A nanobody against a VRR-NUC domain protein

The target was a VRR-NUC domain-containing protein from Acetobacteraceae: MMMRRHRPIQQRESALHTHIWEALQTLLPSDCLAWSVENNNLGPIRGKSHVARGCIAGVPDLHILYRGRLLLIELKIPTGRLTPKQQEFLANARHCGAPTAVCRSLEDVVAFLKEQGVRLKGAL

The starting binder was a nanobody: EVQLVESGGGVVQPGGSLRLSCVASRILSDDYVMAWYRQTPGNQRDWLATIIGSGRTYYADSVKGRFTVSRDNAKNTVYLQMNSLRPEDTALYYCRDEVNNYWGQGTLVTVSS

Co-folded model of the target and the binder:
């Protein structure tokens, strides 16, 4: 008997996010400060209040502060597409000098961090 | 396989113009973020310009007003029009698909008298 499940894109991206976050807890050196940003809990009323206080749509899922540089990582499952707001944020971030990446796996995240000069713990 | 192919580089005098092309081997979708970078020996790649799915464009201050990024979706091509070129614009120019993290092979631009 074969059972199949279809997970919504949001659940699969949440699982990817959790996996990568857990890995980063062991991989990041002490000169990296990382945190996550949640943008998907906004209703119409809360969305208006958040915008009034400066919350911005399209902000990437992971932020890493490394030696004064803000590294921005948007996480997507392999089939995930960027929204127009995510596209705009990435372009604006590049204009402001912040490195950005769209990552679909831990390997993508590791490659981006190495490209930025981060010395990760362990061999990857 | 390389998914992006740059062309249009060459030797030009200061004040001259060049148009670079970046041909993608797949159809560009409306969720793309395509960018141009340049690199000199021993240095990191410098971001220059971005075009996103809506057609909106963004530029580094060092090239704003001189460089224009544009696209032709029918040809799967992104362009970089470079005007008023200066010796410090001499570099290897790359296009990048920011969504899929693909780099082209680069095309060399030399600005010298």
């Amino acid at each position: 008997m074969m059972m199949r499940r279809h997970r919504p894109i949001q659940q699969r991206e949440s699982a990817l996010h959790t996996h990568i976050w857990e890995a980063l807890q062991t991989l990041l050196p002490s000169d990296c400060l990382a945190w996550s940003v949640e943008n998907n809990n906004l209703g119409p009323i809360r969305g208006k209040s958040h915008v009034a206080r400066g919350c911005i749509a399209g902000v990437p899922d992971l932020h890493i502060l490394y030696r004064g540089r803000l590294l921005l990582i948007e996480l997507k499952i392999p089939t995930g597409r960027l929204t127009p707001k995510q596209q705009e944020f990435l372009a604006n971030a590049r204009h402001c000098g912040a490195p950005t990446a769209v990552c679909r796996s831990l390997e993508d995240v590791v490659a981006f961090l190495k490209e930025q000069g981060v010395r990760l713990k362990g061999a990857l | 396989e390389v998914q992006l192919v740059e062309s249009g580089g060459g030797v030009v005098q200061p004040g001259g113009s060049l148009r670079l092309s970046c041909v993608a081997s797949r159809i560009l979708s409306d969720d793309y973020v395509m960018a141009w970078y340049r690199q000199t020996p021993g240095n990191q790649r410098d971001w220059l310009a971005t075009i996103i799915g809506s057609g909106r464009t963004y530029y580094a201050d060092s090239v704003k007003g001189r460089f224009t990024v544009s696209r032709d979706n029918a040809k799967n091509t992104v362009y970089l029009q470079m005007n008023s070129l200066r010796p410090e614009d001499t570099a290897l120019y790359y296009c990048r698909d920011e969504v899929n993290n693909y780099w082209g092979q680069g095309t060399l631009v030399t600005v010298s008298s």

The site centered on a target helix bearing Gln87, Glu88, Ala91, Asn92, Arg94 and His95. Beside it lay a loop with Arg81 and Leu82, and a strand with Thr100 and Val102 leading to Arg104. Numbering is sequential along each chain and follows no antibody scheme. All the structures were computer models, and the binding outcomes were predictions drawn from them, not measurements. Each candidate was built on, and compared with, the best design so far, which I'll call the reference.

We began with Val99→Phe in the binder's CDR3, where valine rested against the target's Leu82. The predicted binding call was a large loss. The model could not place the nanobody reliably, so I can only suspect that the ring was too bulky for that space.

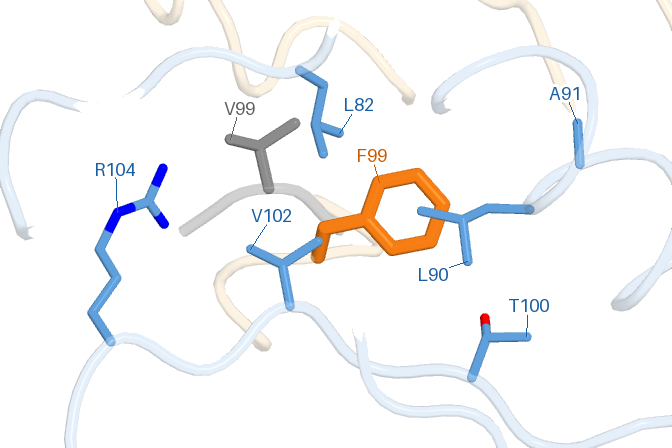
Val99→Phe near the target's Leu82, Val102 and Arg104, with the old side chain gray, the new one orange and target residues blue. The close-ups each come from a single predicted structure, whose polar contacts are dashed; a bond that most other predictions lack is treated as absent in the text.

Next came Ser29→Arg in CDR1, where serine grazed the target's Arg81. Against the reference, predicted binding was about equivalent. The arginine lay along Arg81 but brought positive charge near both it and the target's Arg104, so packing and repulsion may have cancelled.

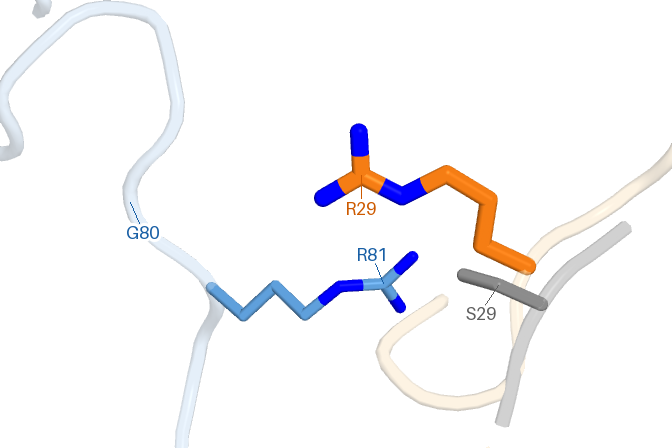
Ser29→Arg beside the target's Gly80 and Arg81.

Ile52→Thr changed a CDR2 residue that leaned on the target's Gln87 and Glu88. I'd call it a heavy loser for predicted binding. No dependable pose emerged. Even polar residues have greasy stems, and the smaller, more polar threonine probably covered these less well.

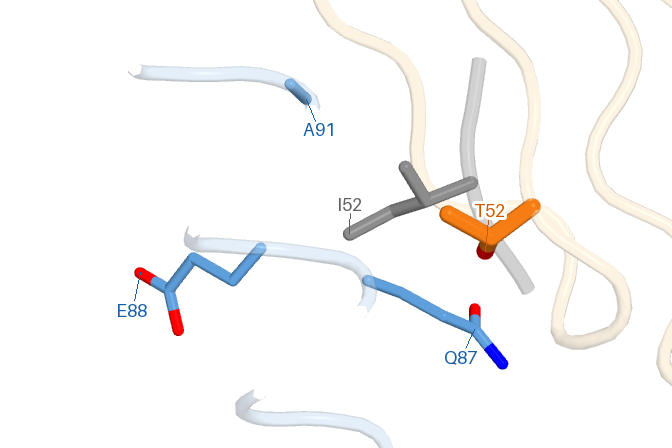
Ile52→Thr with the target's Gln87, Glu88 and Ala91.

Arg96→Lys altered a CDR3 residue sitting close to another positive charge, the target's Arg94. In summary, the prediction was neutral. Lysine kept the same charge, and presumably the same repulsion. The binder's Asp31 also lost its salt bridge to the target's Arg81, without evident cost.

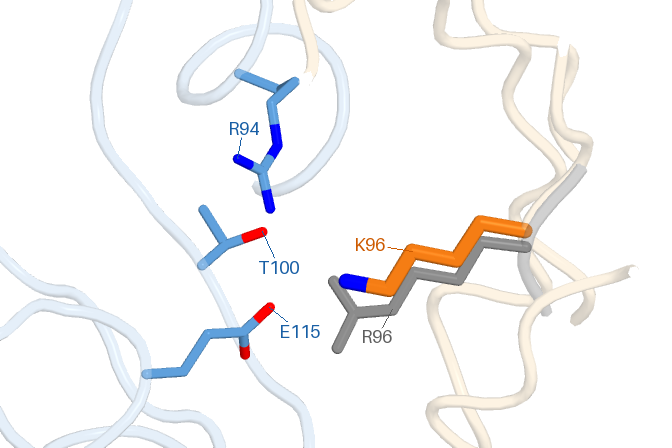
Arg96→Lys with the target's Arg94, Thr100 and Glu115.

Ser29→Asn/Asp31→Leu/Tyr58→His spanned CDR1 and CDR2. Ser29 had brushed the target's Arg81, while Asp31 packed against Arg81 and Leu82, forming a salt bridge with the first and a hydrogen bond to the backbone of the second. Tyr58 had covered the target's Ala91 and Asn92. Predicted affinity declined. The pose was uncertain, and although leucine could not supply aspartate's polar bonds, no single substitution could be blamed.

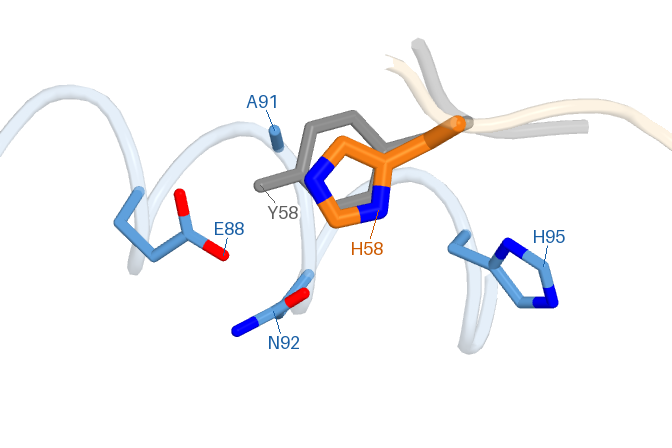
The Tyr58→His substitution with the target's Glu88, Ala91, Asn92 and His95.

Glu98→Leu replaced a CDR3 residue that formed a salt bridge with the target's Arg94. The predicted outcome was a large loss of affinity, and the complex had no trustworthy pose. Lost charge may have contributed, but so may leucine's branched shape.

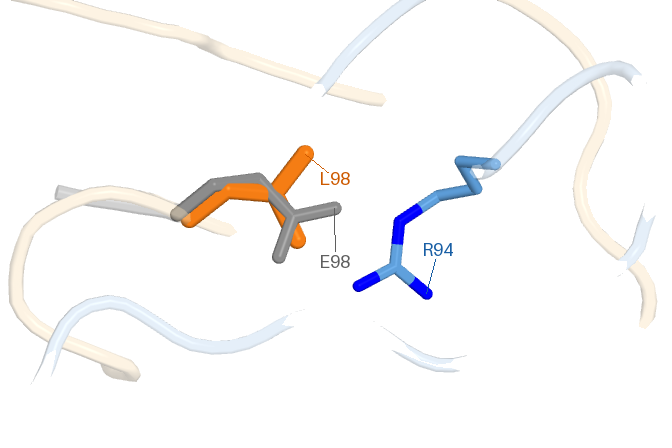
Glu98→Leu beside the target's Arg94.

Tyr58→Trp enlarged the CDR2 ring lying over the target's Ala91 and Asn92. The modeled binding call was a gain. Tryptophan kept those contacts, reached Glu88 and His95, and hydrogen-bonded to Asn92, while the binder's Arg56 gained a salt bridge to Glu88. The broader ring likely suited the open surface around the small alanine. This became the reference.

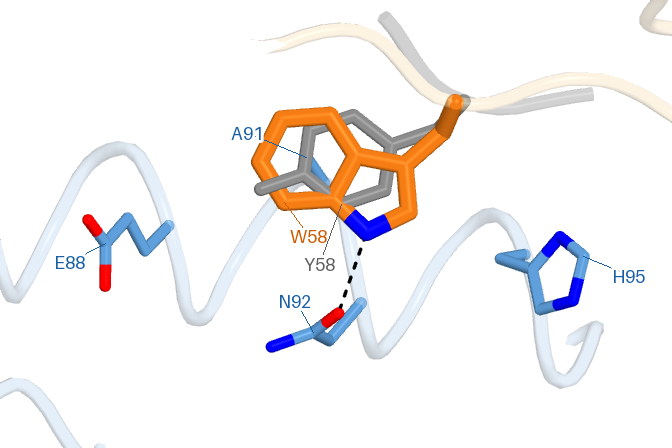
Tyr58→Trp with the target's Glu88, Ala91, Asn92 and His95.

Ser54→Thr added a methyl group to a CDR2 residue that only just reached the target's Gln87. Its predicted binding matched the reference. Threonine settled against the target's Pro84, apparently too peripheral a contact to matter.

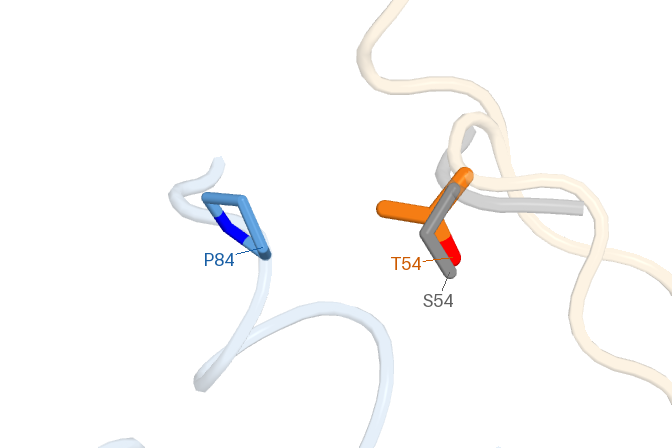
Ser54→Thr beside the target's Pro84.

Trp58→Thr exchanged the ring spanning the target's helix from Glu88 to His95 for a short side chain. I'd call it a loser for predicted binding. Threonine merely skimmed Ala91. The binder's Arg56 picked up a hydrogen bond to Asn92, while its Asp31 lost the Arg81 salt bridge. Reduced coverage of the helix seemed the likeliest cause.

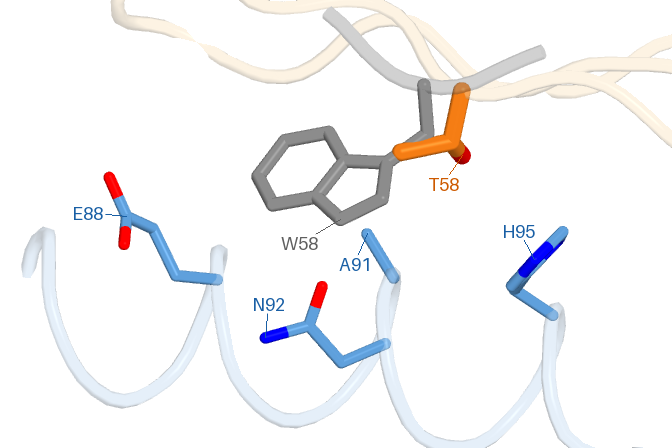
Trp58→Thr with the target's Glu88, Ala91, Asn92 and His95.

Arg56→Lys concerned the CDR2 residue paired with the target's Glu88. In sum, the change was predicted to be neutral. Lysine preserved the salt bridge, suggesting that either positive side chain would serve.

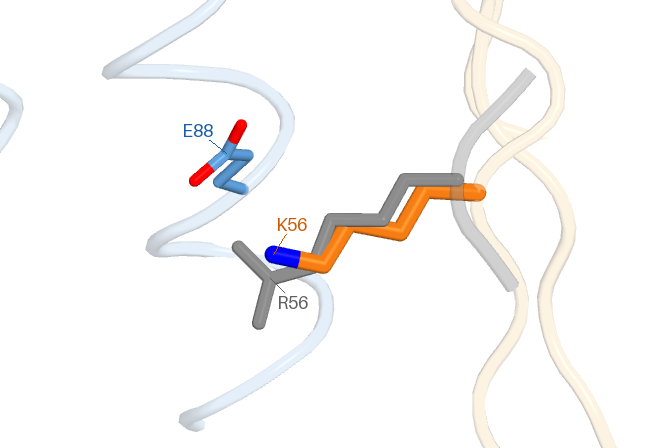
Arg56→Lys beside the target's Glu88.

Asp31→Ile changed, on its own, the CDR1 residue bonded to the target's Arg81 and Leu82. Predicted affinity fell far below the reference. Isoleucine held no consistent contact with the target, though the binder's Tyr32 now met Gln87. Since the salt bridge had once vanished harmlessly, aspartate's close fit and its bond to the Leu82 backbone may have mattered more.

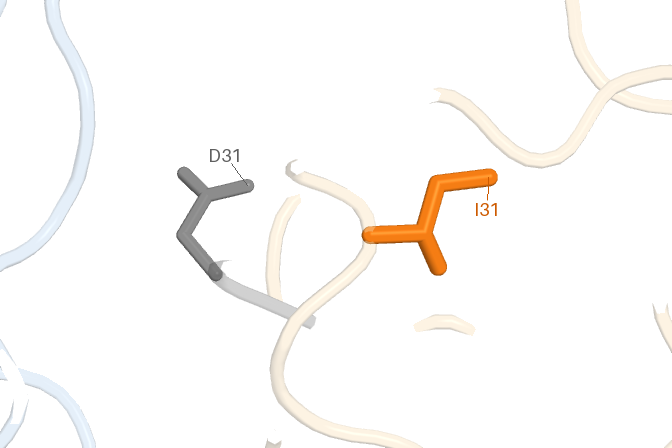
Asp31→Ile, with the old binder laid onto the new pose and no target residue close enough to draw.

In Ser29→Gln/Thr50→Val/Trp58→Gly, the serine had been lightly touching the target's Arg81 and the CDR2 threonine its Ala91, while the tryptophan covered the helix. The predicted outcome was a loss of affinity. Valine packed against Ala91, but neither glutamine nor glycine kept a stable contact. Losing the ring was a plausible cause, given Trp58→Thr, though it was not isolated here.

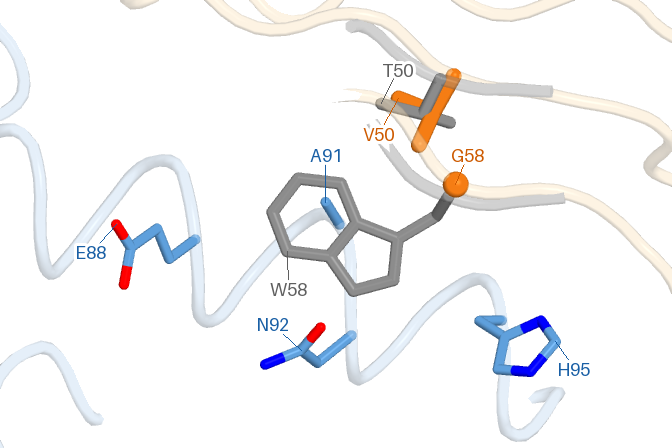
Trp58→Gly and Thr50→Val with the target's Glu88, Ala91, Asn92 and His95.

Val33→Asn altered a CDR1 residue nestled against the target's Gln87. The computed binding call was a loss. Asparagine only brushed Gln87, Leu90 and Ala91, although the backbone of the binder's Asp30 gained a hydrogen bond to Gln87. A polar amide probably suited this partly greasy patch less well than valine.

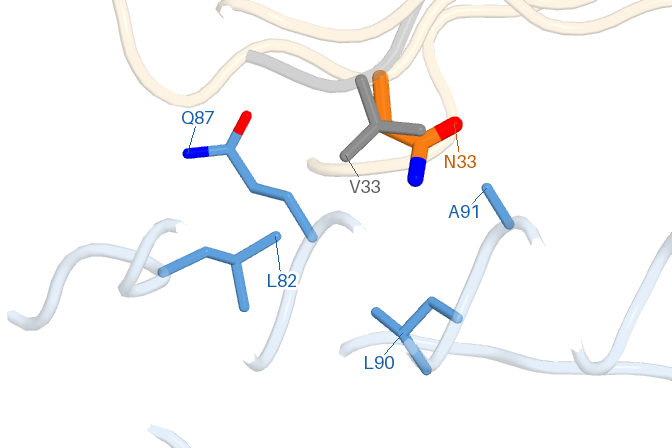
Val33→Asn with the target's Leu82, Gln87, Leu90 and Ala91.

Glu98→Met revisited a CDR3 residue that, in this reference, made only glancing contact with the target's Arg94 and Val102. Predicted binding was about equivalent. Methionine lay against Arg94, while the binder's framework Tyr37 lost its hydrogen bond to that arginine. Charge was therefore not indispensable here. Methionine's flexibility may explain the contrast with leucine, though the two were tried in different references.

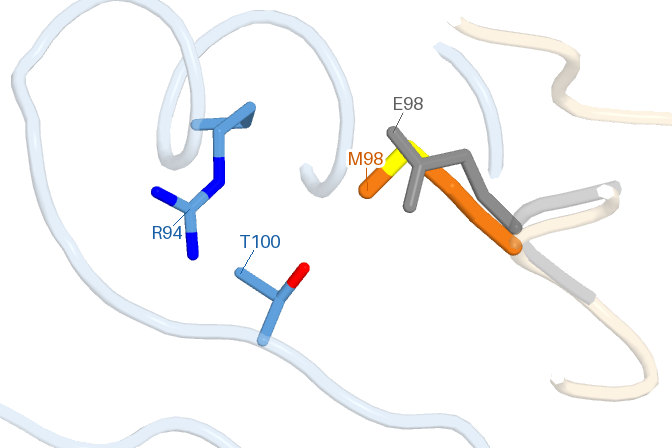
Glu98→Met with the target's Arg94 and Thr100.

Tyr32→Arg/Tyr59→Arg/Val99→Thr touched all three CDRs. Tyr32 had skimmed the target's Gln87, the Tyr59 backbone had hydrogen-bonded to His95, and Val99 had rested on Leu82. I'd call the combination a winner for predicted binding. Arg32 and Arg59 made only faint contact with Gln87 and His95, respectively. Thr99, close to valine in size, stayed on Leu82 and added a hydrogen bond from its backbone to the target's Arg104, while the binder's Asp30 backbone bonded to Gln87. Those bonds may have helped, but the credit could not be divided. All three substitutions were carried forward.

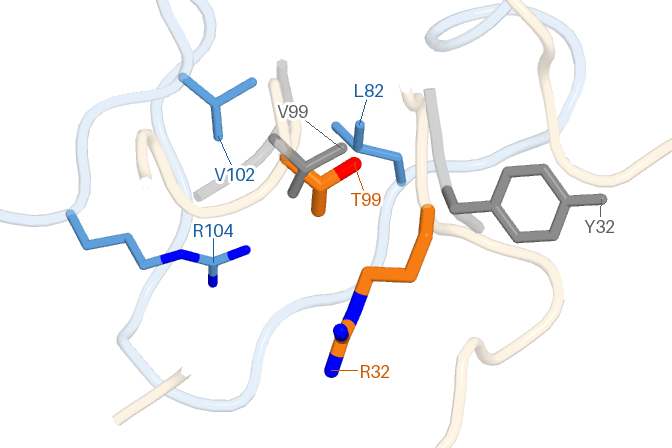
Val99→Thr and Tyr32→Arg, shown with the target's Leu82, Val102 and Arg104.

Arg96→Glu reversed the CDR3 charge facing the target's Arg94. The prediction, in short, was an improvement. Glutamate formed a salt bridge with Arg94, and the binder's Glu98 gained a hydrogen bond to the target's Thr100 and packing against Val102. Since lysine had made no difference, turning repulsion into attraction was the likely reason. This became the reference.

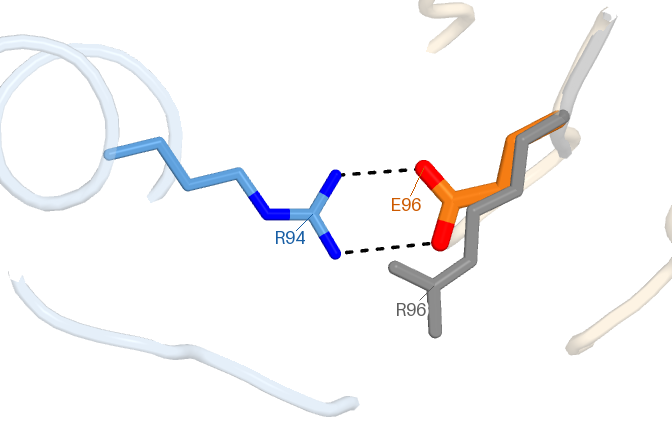
Arg96→Glu beside the target's Arg94.

Before Val33→Thr/Thr50→Arg/Asn100→Trp, the binder's Val33 lay against the target's Gln87, Thr50 sat on Ala91, and Asn100 in CDR3 just reached Arg104. Predicted affinity declined steeply. Trp100 packed against Val102 and Arg104, but Thr33 had no lasting contact, and Arg50, lying on Ala91 and Arg94, brought like charges together. The binder's Tyr37 and Glu96 lost their bonds to Arg94, and Trp58 slipped off Glu88, which regained Arg56 as a partner. I suspected the disturbance around Arg94, though the substitutions were not tested separately.

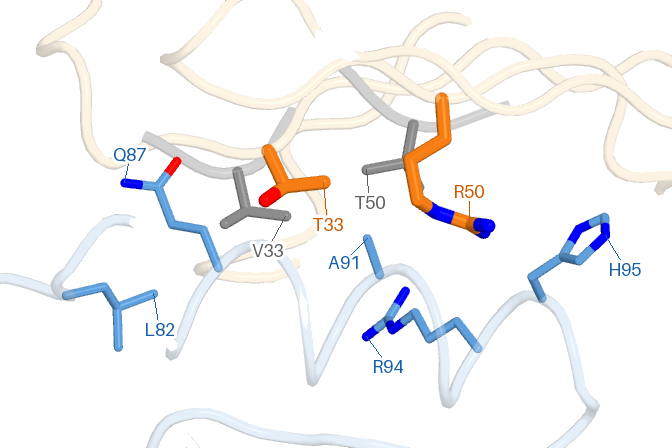
Thr50→Arg and Val33→Thr with the target's Gln87, Ala91, Arg94 and His95.

Arg59→Gly removed a CDR2 side chain at a position only loosely in touch with the target's His95. The predicted outcome was essentially no change in affinity. Glycine kept the faint contact, suggesting that the arginine side chain contributed little.

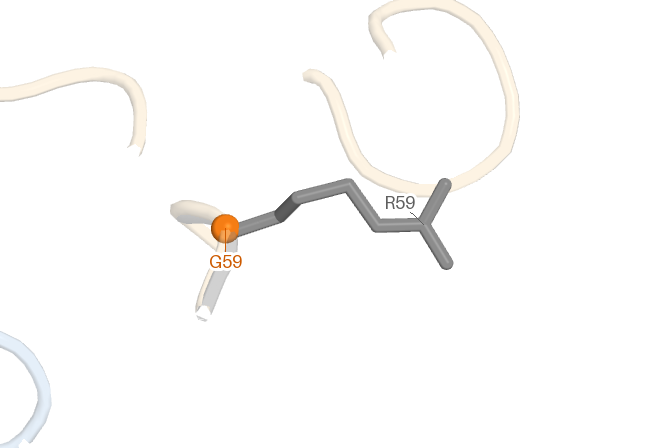
Arg59→Gly, with no target residue close enough to draw.

Thr50→Gly removed the CDR2 side chain seated on the target's Ala91. The predicted binding call was a large loss, and no convincing pose was found. Glycine may have left a cavity over the alanine or loosened the binder's own strand.

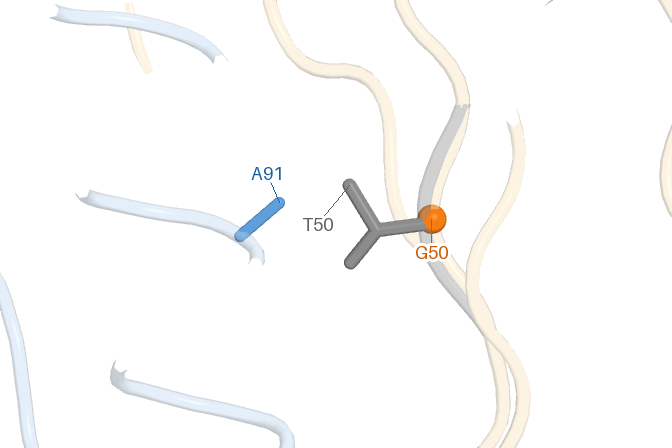
Thr50→Gly, laid onto the earlier design's pose, with the target's Ala91.

The best design overall carried Tyr32→Arg/Tyr58→Trp/Tyr59→Arg/Arg96→Glu/Val99→Thr. It had a confidently modeled interface and was predicted to bind far better than the start: EVQLVESGGGVVQPGGSLRLSCVASRILSDDRVMAWYRQTPGNQRDWLATIIGSGRTWRADSVKGRFTVSRDNAKNTVYLQMNSLRPEDTALYYCEDETNNYWGQGTLVTVSS

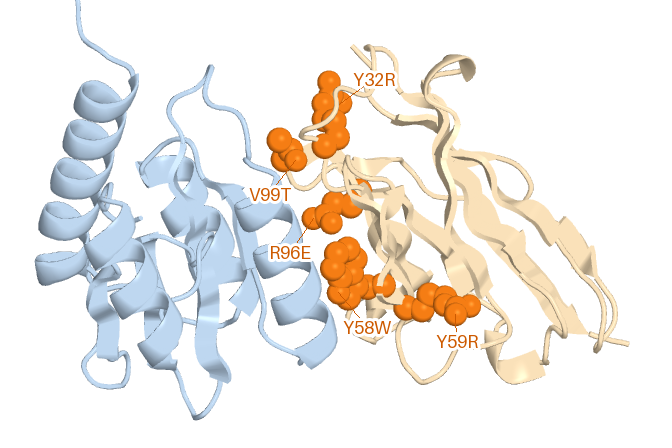
The final complex, with the target pale blue, the binder pale orange and side chains that differ from the start as orange spheres.

So what did this target want? The predictions favored close coverage of its helix, with a broad tryptophan at binder position 58, a compact side chain such as threonine at 50, and branched hydrophobic residues at 33 and 52 against the target's Gln87. They favored an acid at binder position 96 facing the target's Arg94, which also met the binder's Glu98 and the unvaried framework residues Tyr37 and Trp47. At the target's Arg81 and Leu82, they favored keeping the binder's Asp31 and a small branched residue at 99.

Binder positions 29, 54, 56 and 59 tolerated the single substitutions tried, as did 98 with methionine. The predictions argued against positive charge near the target's Arg94, and, in the binder, against phenylalanine at 99, leucine at 98, a greasy replacement for Asp31, a polar one at 33 or 52, and shrinking the side chains at 50 or 58.